Engineer: The target is a DUF2283 domain-containing protein from Candidatus Diapherotrites, or possibly one domain of it.

Target sequence: MLSKFKTDYDAEEDLLYLYNENKKSKGSIEFGDLIVDLEKQGTIVGLEIFEASKYLSELTNKKITKEILDKMQKTTISFVTKKGTTIIKISLPIEKGEVPATIAIQNMHYKSPMTA

Starting minibinder, 66 residues: EYTFIFRDANGEEVVVKLKEDPDDGSFYIELDSEELKELYSSFDPKRLKLFLKHMARLSKRNKELN

Here is the predicted structure of the unmutated complex.
């Protein structure tokens, strides 16, 4: 499923935040250098990446600079969950076109405080 | 109320519950001194910084929704 997320980049701290501007987060889970925000139904509505220029450069084997991240305003993002693994695919701009960055999170078990 | 979950060095869940100010969307926490000491012992400095920065982003996001 493809969604358009807004981006908010903190260049001083190298923190990239991707979020669905139309959805309210009800809880967060930290996974190393990632924080995942979840809505009531467990859908991902936000993602924070620590040391983002370094993290994304290593992940894509491309030079993802702070300047690139600072100029981002939105991205196309997709989420697929299979057998306890969540695959997150983010479209990153590069000088000519874009490159996908793929993140895999194992066993994202979140006790939603707002799930009835 | 907002729940934030992170993992300590052993992989055990550390759960923090925060309250949202209904007027401006900021987050705050009500802990006694023992709970606060437990929270600090569960973070290393890098994780604490990440937590605080993320909560600030959520506050900004709450303002943008309204």
């Amino acid at each position: 499923m493809l969604s358009k997320f807004k981006t908010d980049y903190d260049a001083e701290e190298d923190l990239l935040y991707l979020y669905n501007e139309n959805k309210k987060s009800k809880g967060s889970i930290e996974f190393g250098d990632l924080i995942v925000d979840l809505e009531k139904q467990g859908t991902i509505v936000g993602l924070e990446i620590f040391e983002a220029s370094k993290y994304l450069s290593e992940l894509t084997n491309k030079k993802i600079t702070k300047e690139i991240l600072d100029k981002m305003q939105k991205t196309t993002i997709s989420f697929v969950t299979k057998k306890g693994t969540t695959i997150i695919k983010i479209s990153l701009p590069i000088e000519k076109g874009e490159v996908p960055a793929t993140i895999a999170i194992q066993n994202m078990h979140y006790k939603s405080p707002m799930t009835a | 109320e907002y729940t934030f979950i992170f993992r300590d060095a052993n992989g055990e869940e550390v759960v923090v519950k925060l309250k949202e100010d209904p007027d401006d969307g900021s987050f705050y926490i009500e802990l006694d001194s023992e709970e606060l000491k437990e929270l600090y012992s569960s973070f290393d400095p890098k994780r604490l910084k990440l937590f605080l920065k993320h909560m600030a982003r959520l506050s900004k996001r709450n303002k943008e929704l309204n």

What does the site look like?

Analyst: The binder's first strand pairs with the target's strand at Ser28 and Glu30. Its second helix lies across target Leu15, Tyr17, Ile35 and Phe50, a patch bordered by acidic residues. All structures and binding effects here are computed, and none has been checked by experiment. Each step is compared with the reference, the best design so far.

Engineer: The first step mutates binder glutamate 64 to arginine. What happens?

Analyst: Glu64, late in the second helix, hydrogen-bonds to target Tyr19. The mutation is predicted to be tolerated, with no real gain, so the reference stays. Arg64 only grazes Tyr19, suggesting that the bond matters little.

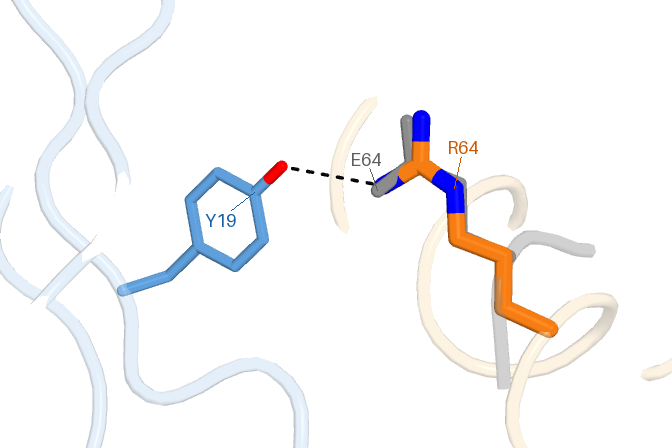
Glutamate 64 to arginine beside target Tyr19, with the old side chain gray, the new one orange and target residues blue. These views use one predicted model apiece and draw its polar contacts as dashes; the description keeps to bonds found in a majority of the models.

Engineer: What about arginine 61 to valine, on the same helix?

Analyst: Arg61 forms a salt bridge with target Asp37, rests against Tyr19 and Val45, and hydrogen-bonds to Tyr17 and the backbone of Asn20, Lys23 and Val45. Predicted binding is about the same, and the reference keeps arginine. Valine retains only the Tyr19 contact, but binder Asn62 now reaches target Lys24 and Ser25, and binder Leu65 meets target Lys23, which may compensate.

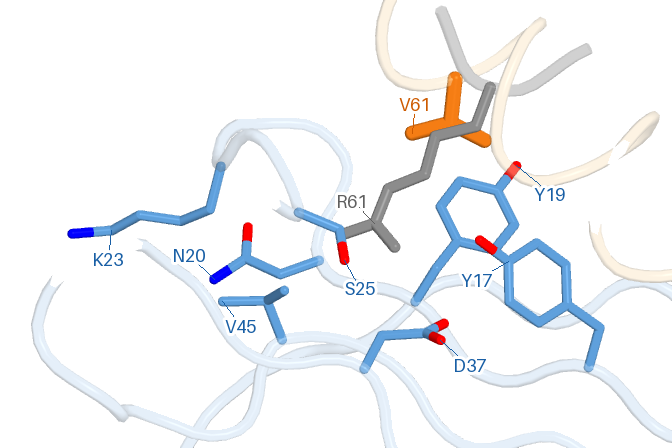
Arginine 61 to valine, with target residues including Tyr17, Tyr19, Asp37 and Val45.

Engineer: And phenylalanine 6 to alanine?

Analyst: Phe6, in the first strand, lies against target Glu30. This variant is predicted to bind more tightly and becomes the reference. Alanine hardly reaches Glu30, so the gain may come from removing a large nonpolar ring from beside a charged group.

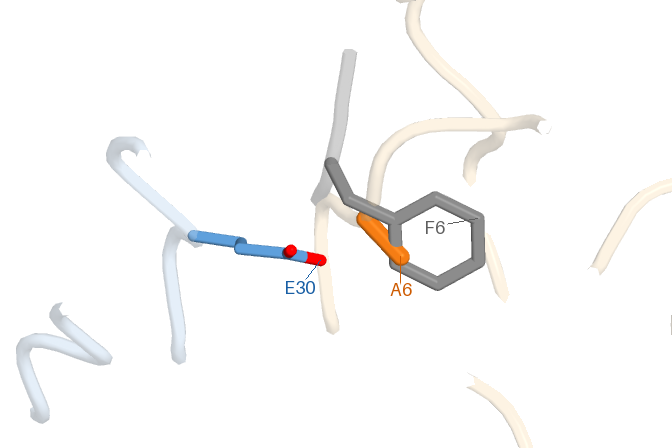
Phenylalanine 6 to alanine beside target Glu30.

Engineer: How do phenylalanine 4 to tyrosine, arginine 47 to tyrosine and arginine 57 to glutamate fare together?

Analyst: In the strand, Phe4 contacts target Ser28 and Ile35. In the helix, Arg47 pairs with target Glu30, while Arg57 bridges to target Asp8 and Glu48 and also contacts Leu15 and Tyr17. The combination is predicted to be very damaging and is dropped. It has no reliable modeled placement. Glutamate facing two acids is a plausible cause, though the mutations aren't separated.

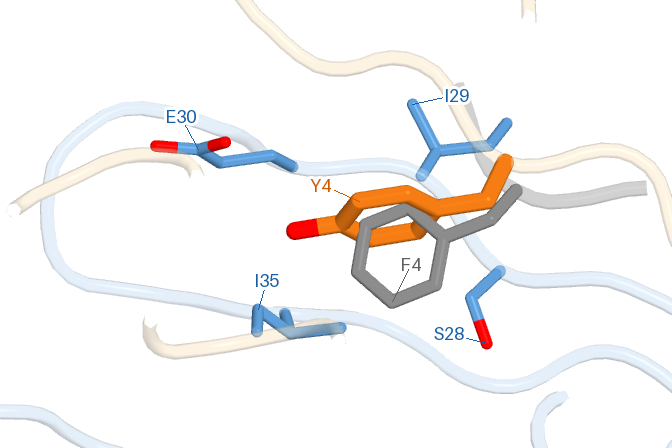
Phenylalanine 4 to tyrosine, laid onto the earlier design's pose, with target Ser28, Ile29, Glu30 and Ile35.

Engineer: Next come glutamate 1 to alanine, tyrosine 2 to lysine and glutamate 64 to lysine.

Analyst: In this reference, Glu1 at the binder's tip only brushes target Lys26, as Glu64 does target Tyr19. Binder Tyr2 lies along the target from Ser25 to Ser28, hydrogen-bonding to both serines and the Gly27 backbone. Predicted binding is much weaker, so none is kept. The binder's position becomes uncertain. Losing the tyrosine may loosen the strand, but it can't be blamed alone.

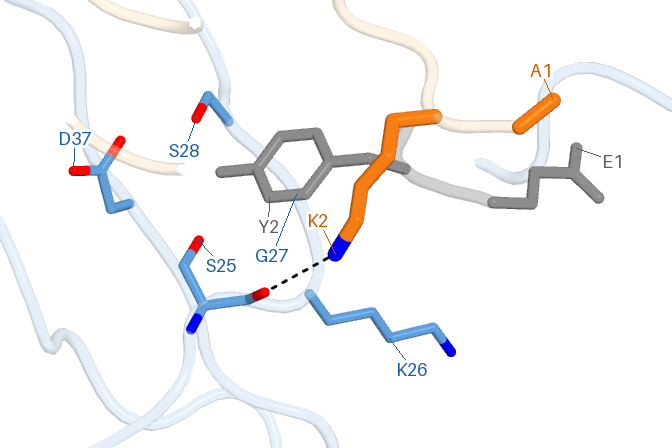
Tyrosine 2 to lysine and glutamate 1 to alanine, with target Ser25 through Ser28 and Asp37.

Engineer: What does arginine 7 to lysine do?

Analyst: Arg7, in the first strand, leans on target Glu30 and bonds to it through its own backbone. The predicted effect is strongly negative, and arginine stays. No dependable bound arrangement emerges. Since lysine preserves both charge and backbone, the contacts don't explain this.

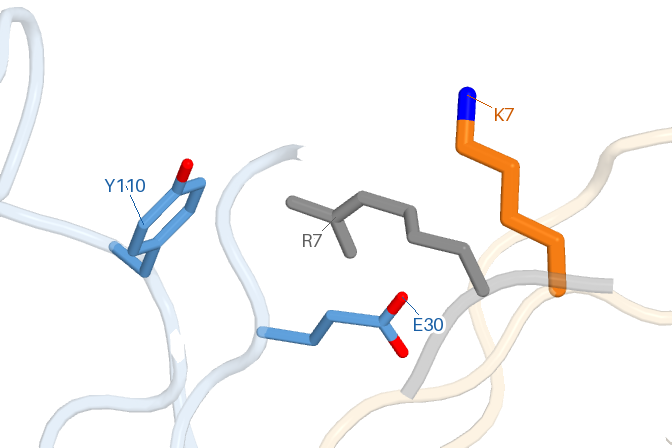
Arginine 7 to lysine, laid onto the earlier design's pose, with target Glu30 and Tyr110.

Engineer: Suppose we combine lysine 17 to tyrosine, arginine 47 to proline and leucine 58 to histidine.

Analyst: Lys17, in the second strand, has no lasting target contact. Arg47 pairs with target Glu30, and Leu58, further along the helix, skims target Tyr17, Ser25, Ser28 and Asp37. The set is expected to hurt badly and is discarded. The complex can't be modeled with confidence. Proline may disturb the helix while removing a salt bridge, although the other mutations could contribute.

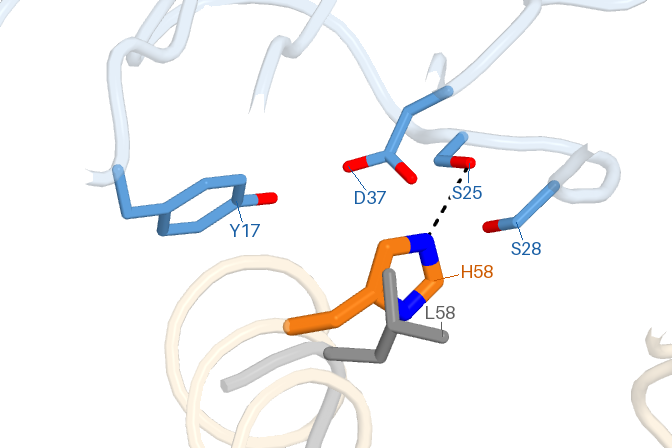
Leucine 58 to histidine, with target Tyr17, Ser25, Ser28 and Asp37.

Engineer: And glutamate 1 to aspartate, alone?

Analyst: Glu1 has just that faint contact with target Lys26. The variant is predicted to bind far more weakly, so the reference holds. Aspartate finds no stable partner, the binder shifts, and its Tyr2 loses target Ser25 and Lys26. New helix contacts with target Glu13, Ser25 and Ile35 apparently don't compensate. Why so small a change moves the binder is unclear.

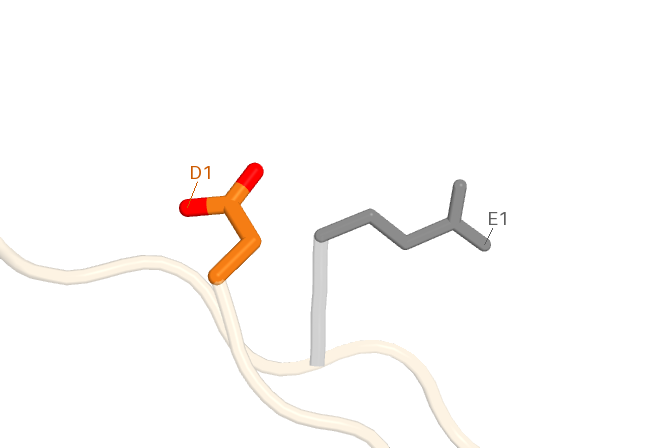
Glutamate 1 to aspartate, with the old binder laid onto the new pose and no target residue near enough to draw.

Engineer: How about lysine 49 to asparagine?

Analyst: Lys49 makes a salt bridge from the helix to target Glu13. Replacing it is predicted to be highly damaging, and lysine remains. The variant has no trustworthy placement, but a short, neutral side chain would presumably forfeit that attraction.

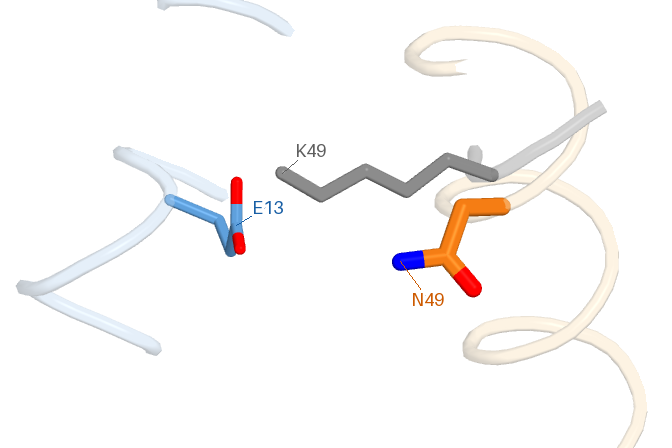
Lysine 49 to asparagine beside target Glu13.

Engineer: What follows from lysine 46 to glutamate?

Analyst: Lys46, early in that helix, pairs with target Glu51. The reversal is expected to hurt and isn't carried forward. Glu46 sits near target Glu13, so repulsion probably replaces attraction.

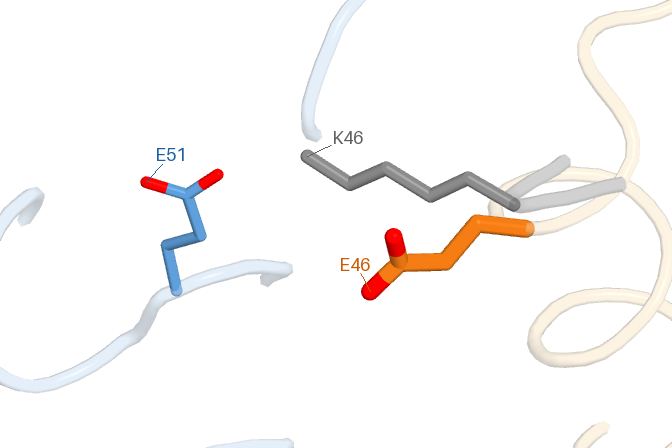
Lysine 46 to glutamate beside target Glu51.

Engineer: The next step combines glutamate 1 to glycine, phenylalanine 4 to tyrosine and alanine 6 to histidine.

Analyst: Glu1 and Ala6 scarcely reach target Lys26 and Glu30, respectively, while Phe4 sits against target Ser28 and Ile35. Predicted binding is much stronger, and all three enter the reference. Tyr4 preserves the ring's contacts, and both it and His6 now touch and hydrogen-bond to Glu30. Gly1 stays peripheral. Giving that carboxylate polar partners likely helps, though no single mutation can take the credit.

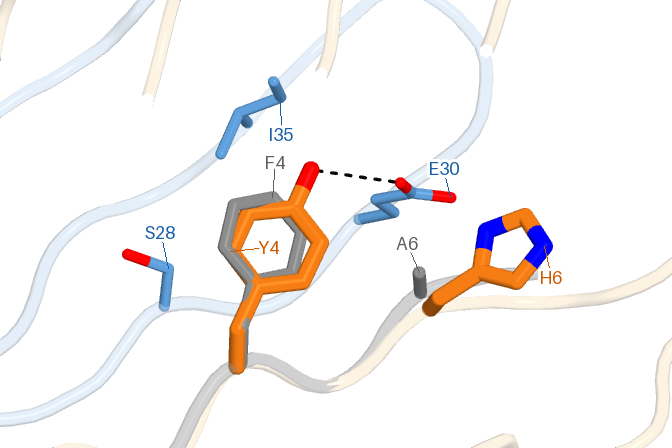
Phenylalanine 4 to tyrosine and alanine 6 to histidine, with target Ser28, Glu30 and Ile35.

Engineer: What about leucine 50 to isoleucine?

Analyst: Leu50 nestles against target Leu15 and Phe50. The predicted effect is positive, making this the new reference. Ile50 touches the same residues from the helix. Its different branching may fit the hydrophobic patch better, but the contacts don't show why.

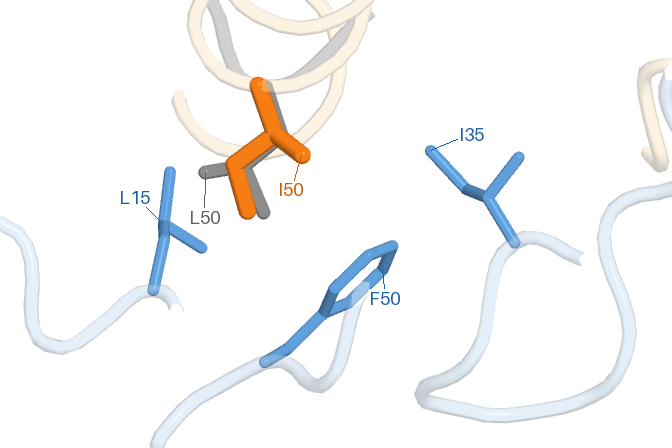
Leucine 50 to isoleucine, with target Leu15, Ile35 and Phe50.

Engineer: And arginine 47 to asparagine?

Analyst: In the current reference, Arg47 pairs with target Asp33, hydrogen-bonds to the Gly32 backbone and lies against Phe50. The mutant is predicted to bind much more weakly and is set aside. Asn47 manages only a glancing contact with Phe50, probably lacking both the reach and the charge needed here.

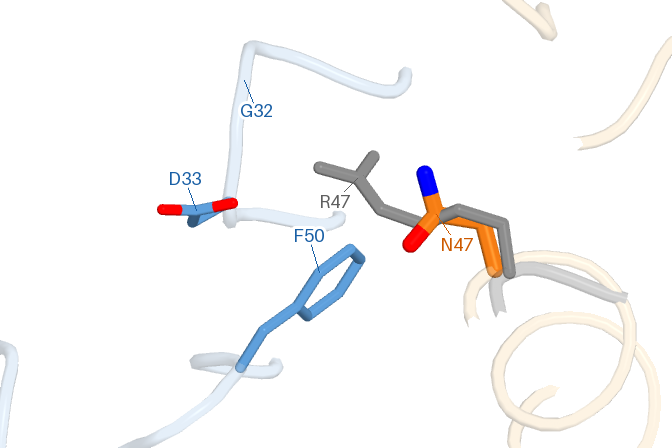
Arginine 47 to asparagine, with target Gly32, Asp33 and Phe50.

Engineer: How does arginine 61 to tyrosine fare?

Analyst: Arg61 still has its salt bridge to target Asp37, its hydrogen bonds, and packing against Tyr17, Tyr19 and Val45. Tyrosine is expected to hurt greatly, so the reference is unchanged. The ring meets both target tyrosines but loses the polar network. Binder Asn62 gains target Lys24, yet Arg57 loses its bond to the target's Leu15 backbone and Lys60 its bridge to target Asp8. The disturbance seems to spread along the helix.

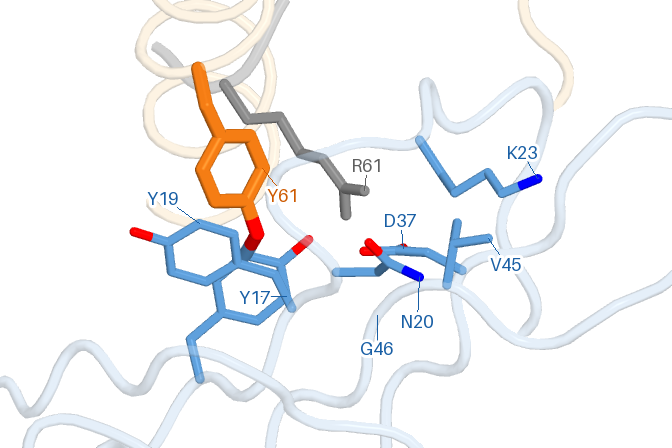
Arginine 61 to tyrosine, with target residues including Tyr17, Tyr19, Asp37 and Val45.

Engineer: And arginine 61 to glutamine?

Analyst: Starting from the same arginine network, predicted binding is weaker, and arginine is retained. Gln61 touches target Tyr17 and Tyr19 without the polar bonds. Binder Asn62 gains a hydrogen bond to target Lys24, while binder Lys46 loses target Glu51. The network appears useful here, but valine was tolerated earlier, so its value may depend on the replacement and the surrounding design.

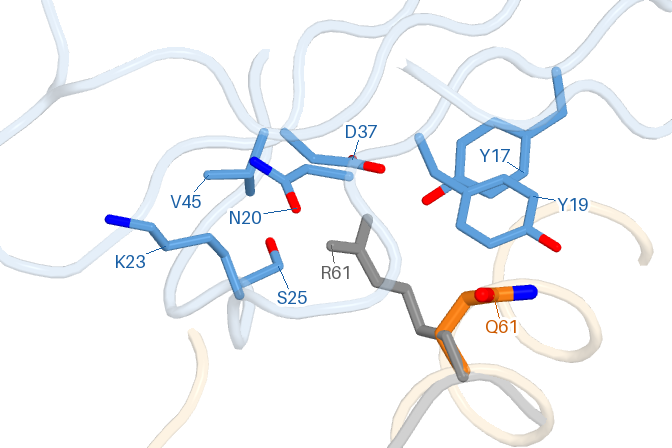
Arginine 61 to glutamine, with target residues including Tyr17, Tyr19, Asn20 and Asp37.

Engineer: What does arginine 7 to lysine do in this reference?

Analyst: Arg7 now holds target Glu30 through hydrogen bonds involving the backbone. The swap is predicted to be tolerated, with no clear advantage, so arginine stays. Lys7 keeps those bonds and also rests against Glu30. Given the large predicted loss earlier, the strand may now be better anchored and more forgiving.

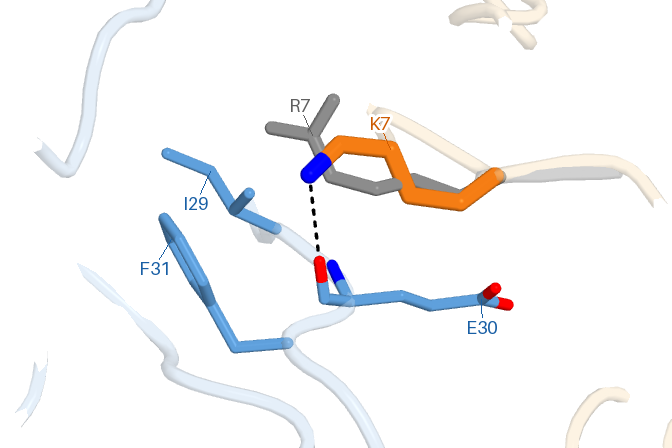
Arginine 7 to lysine, with target Ile29, Glu30 and Phe31.

Engineer: What about tyrosine 4 to phenylalanine, histidine 6 to methionine and arginine 7 to glutamate?

Analyst: All three existing residues hydrogen-bond to target Glu30. The predicted effect is negative, and the set isn't adopted. Phe4 keeps target Ser28 and Ile35 but loses Glu30, which Met6 hardly reaches. Glu7 retains its backbone bond and adds a bond to the target's Gly32 backbone, while binder Arg47 gains a bridge to Glu30. The lost hydrogen bonds at positions 4 and 6 may outweigh those gains, though the added negative charge could also matter.

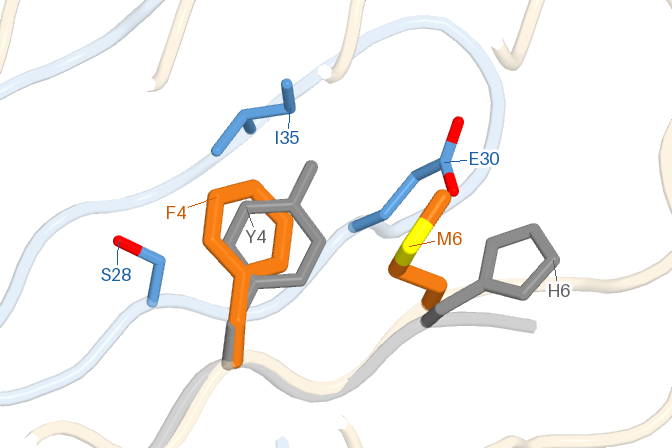
Tyrosine 4 to phenylalanine and histidine 6 to methionine, with target Ser28, Glu30 and Ile35.

Engineer: Which design comes out best overall?

Analyst: The one carrying glutamate 1 to glycine, phenylalanine 4 to tyrosine, phenylalanine 6 to histidine and leucine 50 to isoleucine. It is predicted to bind far more tightly than the start, with a confidently modeled interface.

Final sequence: GYTYIHRDANGEEVVVKLKEDPDDGSFYIELDSEELKELYSSFDPKRLKIFLKHMARLSKRNKELN

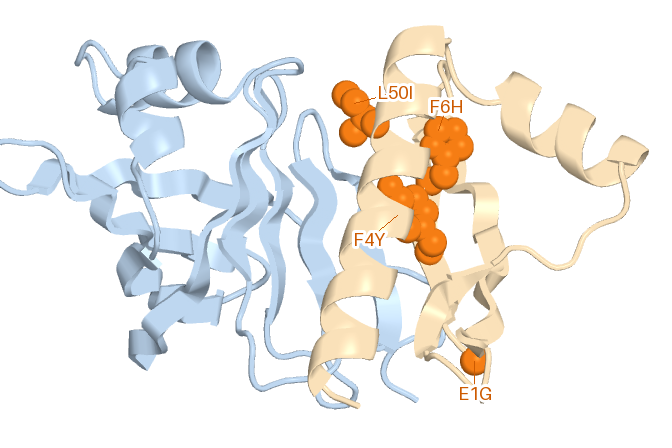
The final complex, with the target pale blue, the binder pale orange and side chains that differ from the start as orange spheres.

Engineer: So what does this target want from a binder?

Analyst: The predictions favor a paired strand and a positively charged helix. In the strand, binder Thr3 and Ile5 supply backbone pairing, and Tyr2 covers target Ser25 through Ser28. Positions 4 and 6 favor rings that can hydrogen-bond to target Glu30, although that evidence comes from combined mutations.

In the helix, Ile50 suits the hydrophobic patch, and His54, never varied, bonds to target Asp37 and Glu48. Long, basic side chains meet the surrounding acids. Single mutations support Lys46, Arg47, Lys49 and, in the later design, Arg61, while the case for Arg57 is less direct. Position 64 appears to contribute little.

The predictions argue against acidic or short neutral replacements at 46, 47 or 49, a bulky nonpolar group at 6, and aspartate at 1. Even conservative swaps need judging in context, since the same mutation can be predicted to be damaging in one design and tolerated in another.